Q: The target is the DNA-binding transcriptional regulator ModE from the PVC group, possibly just one domain of it.

Target sequence: MKLHVRIALATARDEEFCGAGVLELLAGIARHGSIQQAARDMGLSYVKALRILNQTEKELGLALLERRKGGAQRGSTALTPTARRFVRDFTRLRATIQKSAQQAFRPFQRVYERKKETR

Starting minibinder: MPSIEELERRLANKRFKIEALRALIDAGRQDDDGRRNTEEFIRELEAQARDLERRLAEARRRA

A model of the two together, with the target as the first chain:
């Protein structure tokens, strides 16, 4: 038995705009230097990835992406310093919430998780 | 409340996406529905860029 906890930021109208998917996309962009490759790894179209990022940028009031400085290659992309800070801070928030949720779950799990029967 | 530098970064970010999406259309590899969706997104980004340009011009006048 496992506790599954989904954590996402949403607008005042309950429209989710940033969760695990956005973090995965941003991490992929940082790792690859490429929106196309990051989207491909997640099974997203390039246009879909850009729409997701644009919505997150709009809700945060931030620019998350910039052209990679010093890169000669077309399409080279980096996270802005602000985006890197946001990714760090949101990852830490999610980790704190997950830890608390799992700690609260242990007594519940002990009561309701079936033990293997012994003779 | 955004600084001139913040507005400049946001505007550059919108222009970057517009350029990337126009290149996708020019490659001619999308079907009609995909192209139409991409064109709609470009129009949205262009409107957002025009708003940022107006805000930036106002911020520069006050500096």

A: All structures and binding outcomes discussed here are computed predictions rather than measurements.

Q: The first candidate is E44P. In the binder's second helix, E44 forms a salt bridge with target R51. What does proline do there?

A: Predicted binding is much weaker, and no reliable binding mode emerges. Proline removes the negative charge and cannot donate a backbone hydrogen bond, so it probably disturbs the helix as well as the salt bridge.

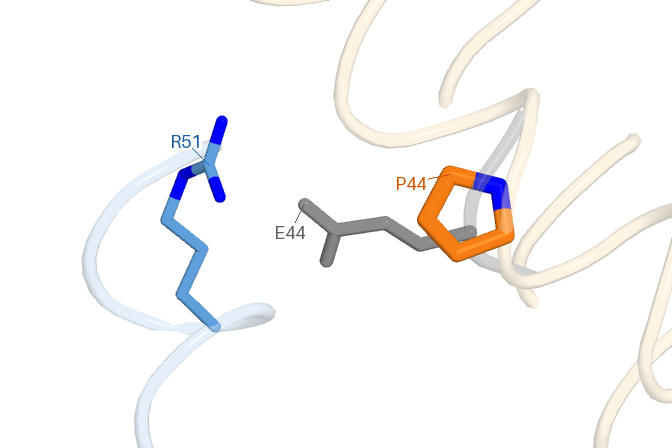
E44P is shown beside target R51, with the old side chain in gray, the new one in orange and target residues in blue. Throughout, dashed lines are the polar contacts of just the one model drawn; a bond that most other predictions lack is treated as absent in the text.

Q: Binder F41, on the same helix, rests against target L50, R51 and N54. How does F41Y fare?

A: The modelled interaction gets far weaker, leaving the binder's position uncertain. Tyrosine adds only a hydroxyl, which may lack room or a hydrogen-bonding partner here, though there are no dependable contacts to confirm that.

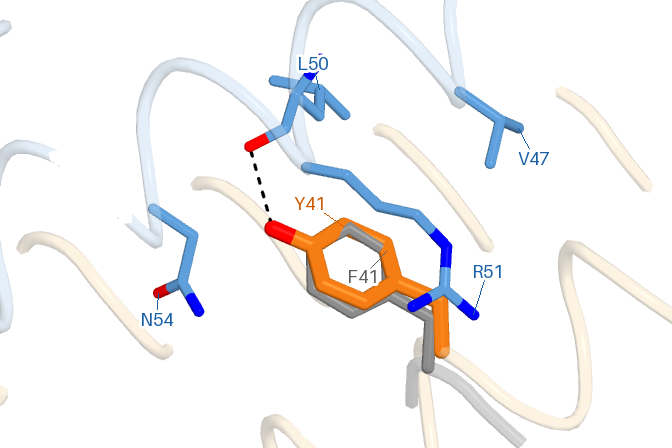
F41Y is shown with target V47, L50, R51 and N54.

Q: What about R9M/N37D? R9, in the binder's first helix, grazes target A63. N37, in the second, hydrogen-bonds to target R51 through both backbone and side chain.

A: Predicted binding is improved, and this becomes the best design so far. M9 settles against A63, while D37 keeps the backbone hydrogen bond and forms a salt bridge with R51. Binder L21 also gains contact with target V47. A nonpolar chain beside alanine and an acid beside arginine are both plausible gains, but their effects cannot be separated.

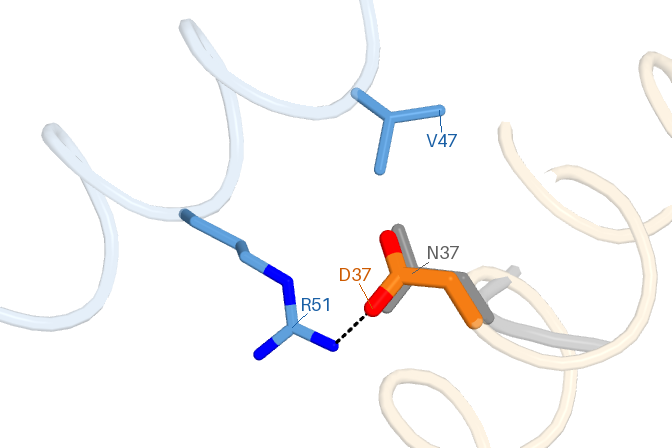
N37D is shown with target V47 and R51.

Q: Building on that, take M9L/F16E. Binder M9 contacts target A63, and F16, in the first helix, lies against target I35, L65, R67 and T77.

A: Predicted binding is essentially unchanged, so neither substitution is kept. L9 touches A63 and E66. E16 gives up the ring's wider packing but lies along R67 and forms a salt bridge with it, while binder K17 loses contact with target N54. The new charge pair may offset the lost packing.

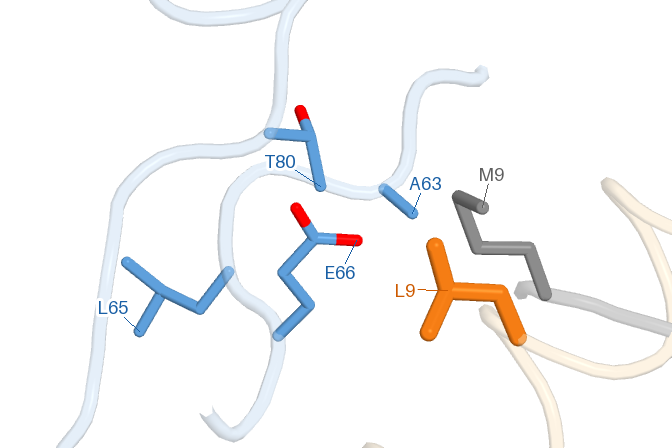
M9L is shown with target A63, L65, E66 and T80.

Q: In R10K/F41A, binder R10 sits in the first helix against G61 of a target loop, and F41 covers target L50, R51 and N54. What happens?

A: Predicted binding is sharply reduced, with no trustworthy arrangement of the complex. Alanine cannot fill the space of a phenyl ring, which makes F41A the likelier cause, although R10K may contribute.

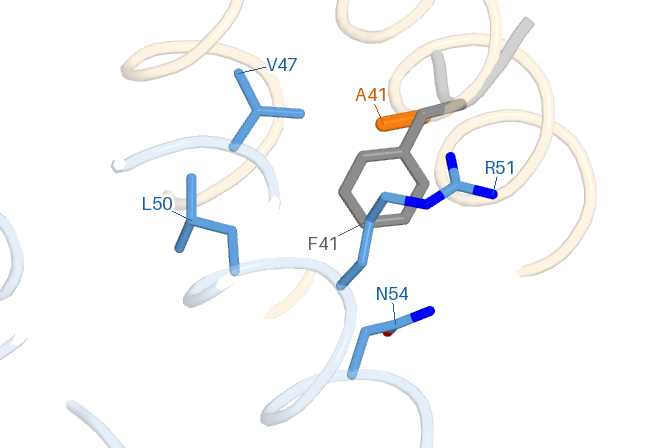
F41A is shown with target V47, L50, R51 and N54.

Q: And Q30E/D37S? Q30, in a binder loop, only brushes target V47, while D37 has its salt bridge and backbone hydrogen bond with target R51.

A: The modelled interaction gets weaker. E30 stays just as marginal, and S37 retains the backbone bond but loses the salt bridge. That suggests the charge at position 37 is useful, though an effect of Q30E cannot be excluded.

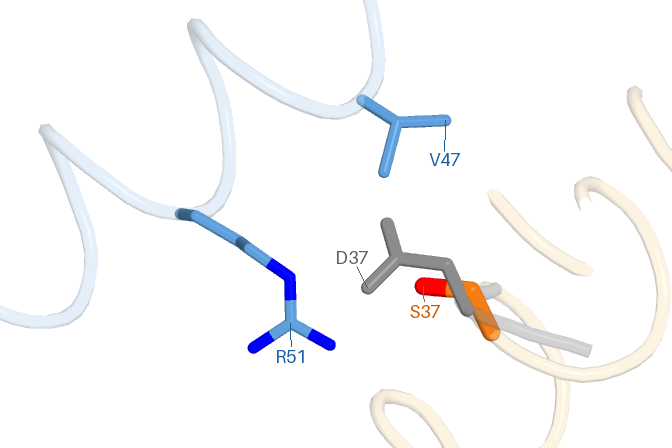
D37S is shown with target V47 and R51.

Q: R10T replaces only the binder arginine that leans on target G61. What is the result?

A: Predicted binding is reduced. T10 loses G61 and makes just a glancing contact with target A63. Threonine is probably too short to cover this loop, and its branching next to the backbone is also less favorable in a helix.

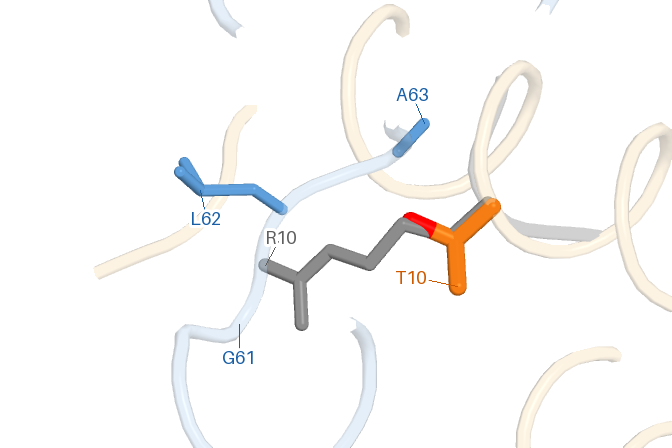
R10T is shown with target G61, L62 and A63.

Q: Consider L24F/F41R. L24, in the binder's first helix, lightly touches target Y46 and V47, and F41 sits on target L50, R51 and N54.

A: This candidate has far weaker predicted binding and cannot be placed with confidence. Arginine would put a positive charge beside target R51 and remove the ring from L50. The bulkier F24 might also crowd its neighbors, so either substitution could be responsible.

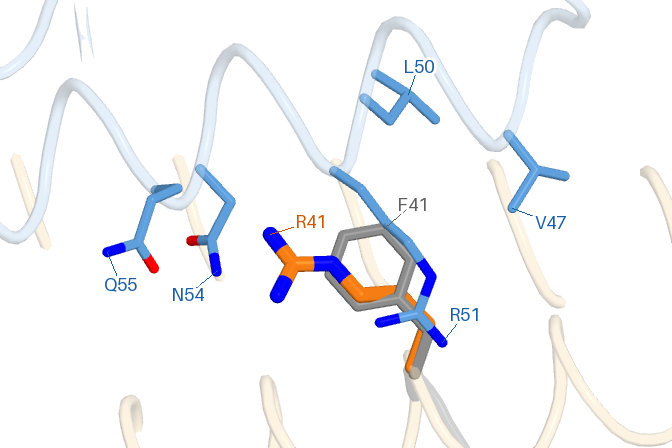
F41R is laid onto the earlier design's pose, with target V47, L50, R51, N54 and Q55.

Q: Binder N13, in the first helix, contacts target A63 and hydrogen-bonds to the backbone of target L65. What does N13Y do?

A: The modelled interaction gets much weaker, and the docking is unresolved. A small amide is well suited to meeting the exposed backbone of a strand. Tyrosine probably cannot reproduce that bond and may be too large for the site.

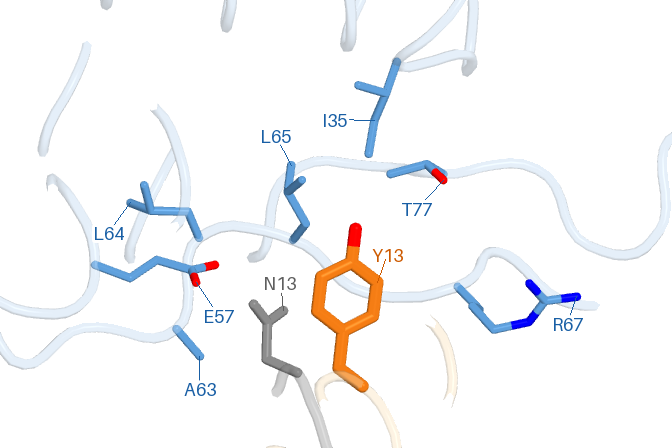
N13Y is shown with target I35, E57, A63, L64, L65, R67 and T77.

Q: How about M9W/F16L, where binder M9 rests on target A63 and F16 spans target I35, L65, R67 and T77?

A: Predicted binding is weaker, even though binder N13 gains a hydrogen bond to target E57. W9 merely skims target A63, T80, P81 and T82, and L16 contacts only E66 and R67. Unlike glutamate, leucine offers no salt bridge to make up for the ring's lost packing. That may explain the decline, but so may the loosely seated tryptophan.

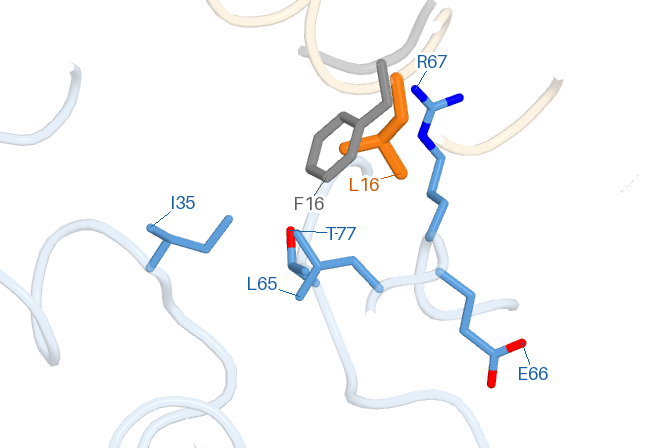
F16L is shown with target I35, L65, E66, R67 and T77.

Q: What does M9L do by itself, replacing the binder methionine against target A63?

A: Predicted binding stays about the same, and M9 is retained. L9 touches A63 only lightly, so this position seems to tolerate either nonpolar chain. It also suggests that F16E was roughly neutral in the earlier pairing.

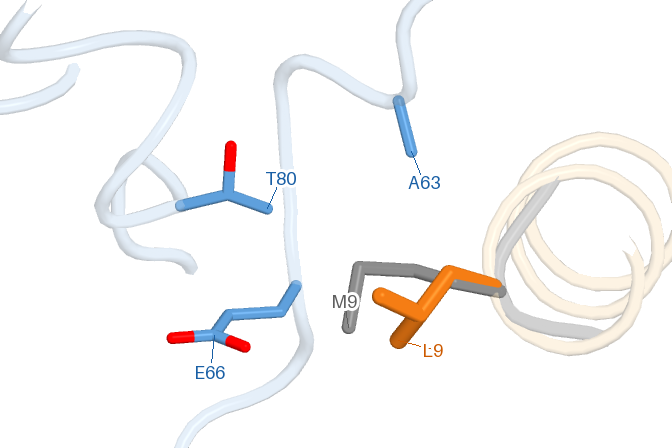
M9L is shown with target A63, E66 and T80.

Q: Now R10H/L45H. Binder R10 contacts target G61, and L45, in the second helix, lies against target N54.

A: Predicted binding is greatly reduced, and no convincing complex forms. Histidine may fit the target loop poorly at position 10, or its polar ring may upset the packing at position 45. Without reliable contacts, the cause stays open.

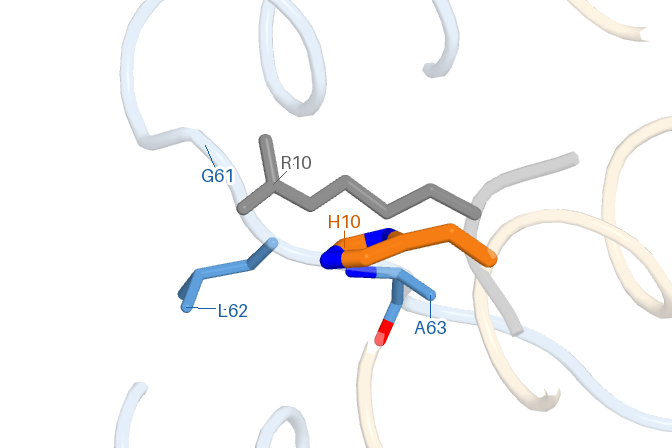
R10H is shown with target G61, L62 and A63.

Q: F41Y comes up again, this time with M9 and D37 present. The binder's phenylalanine still contacts target L50, R51 and N54. What is the outcome?

A: Once more the modelled interaction gets far weaker, without a dependable placement. The same result in both backgrounds supports the inference that this site needs a ring with no polar tip.

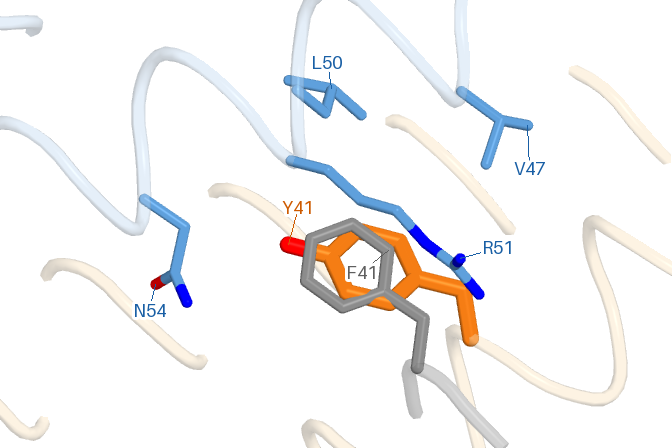
F41Y is shown with target V47, L50, R51 and N54.

Q: L21, in the binder's first helix, nestles against target V47 and L50. What follows from L21I?

A: Predicted binding is much weaker. I21 keeps L50 but loses V47. Binder D31 picks up contact and a hydrogen bond with target S45, plus a hydrogen bond to the V47 backbone. Moving the side chain's branch toward the backbone may spoil a close fit, but the contacts do not fully explain so large a drop.

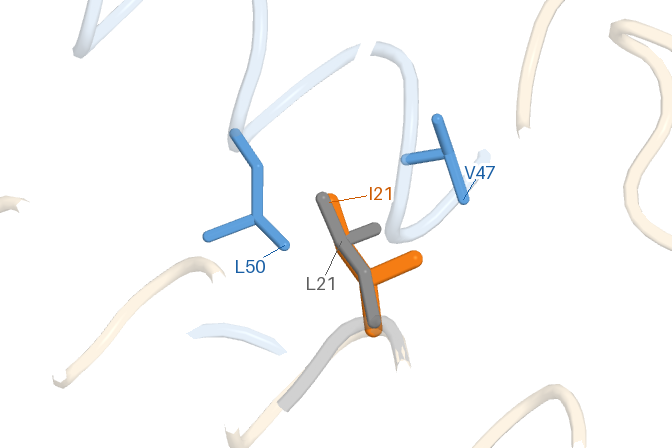
L21I is shown with target V47 and L50.

Q: Take R10L/L24I, with binder R10 against target G61 and L24 just reaching target Y46 and V47.

A: Predicted binding is stronger, making this the best design so far. L10 lies against target L62 and A63, I24 sits more firmly on Y46 and V47, and binder N13 gains a hydrogen bond to target E57. Both new side chains appear to match nonpolar surfaces, at opposite ends of the interface, and neither can be credited alone.

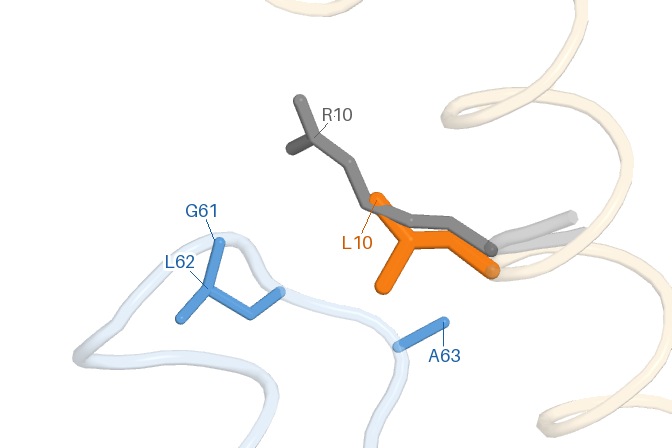
R10L is shown with target G61, L62 and A63.

Q: On that design, what does K17F do? K17, in the binder's first helix, contacts target L53 and N54 and forms a salt bridge with target E57.

A: The modelled interaction gets stronger, and the substitution is kept. The salt bridge is gone, but F17 fits against target L50, L53, N54 and L65. Binder L10 and N13 now lie against E57, and N13 also against L65. Burying a ring among these leucines probably gains more than the charge pair provided.

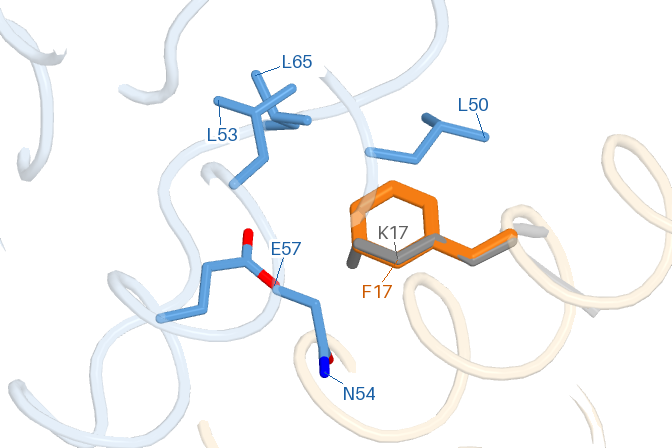
K17F is shown with target L50, L53, N54, E57 and L65.

Q: Which design is best overall?

A: The one carrying R9M/R10L/K17F/L24I/N37D. Its interface is confidently modelled, and its predicted binding is much stronger than that of the starting design.

Final sequence: MPSIEELEMLLANKRFFIEALRAIIDAGRQDDDGRRDTEEFIRELEAQARDLERRLAEARRRA

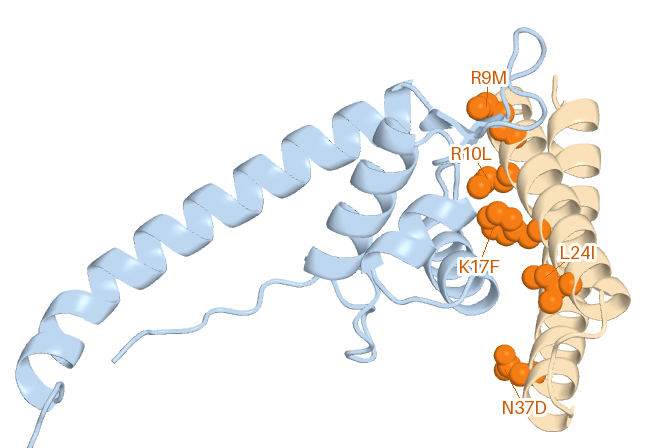
The whole final complex is shown with the target in pale blue, the binder in pale orange and the side chains that differ from the start as orange spheres.

Q: What does this target want from a binder?

A: The predictions favor a nonpolar center, with binder F17, L21 and F41 gathered around target L50, and F17 reaching L53 and L65. They also favor medium-sized nonpolar side chains at the ends: methionine or leucine at 9 and leucine at 10 by the target loop containing A63, and isoleucine at 24 against target Y46 and V47. The support for L10 and I24 is joint.

The favored polar residues have specific partners. Binder N13 hydrogen-bonds to target E57, R67 and the L65 backbone, while the acids D37 and E44 pair with target R51. Position 16, beside target R67, appears to accept either phenylalanine or glutamate.

The predictions argue against proline at 44, tyrosine at 13 or 41, isoleucine at 21 and threonine at 10. Paired substitutions give less certain warnings against alanine or arginine at 41 and against removing the charge at 37. Shape seems to matter as much as chemical class, since even the modest changes F41Y and L21I greatly reduce predicted binding.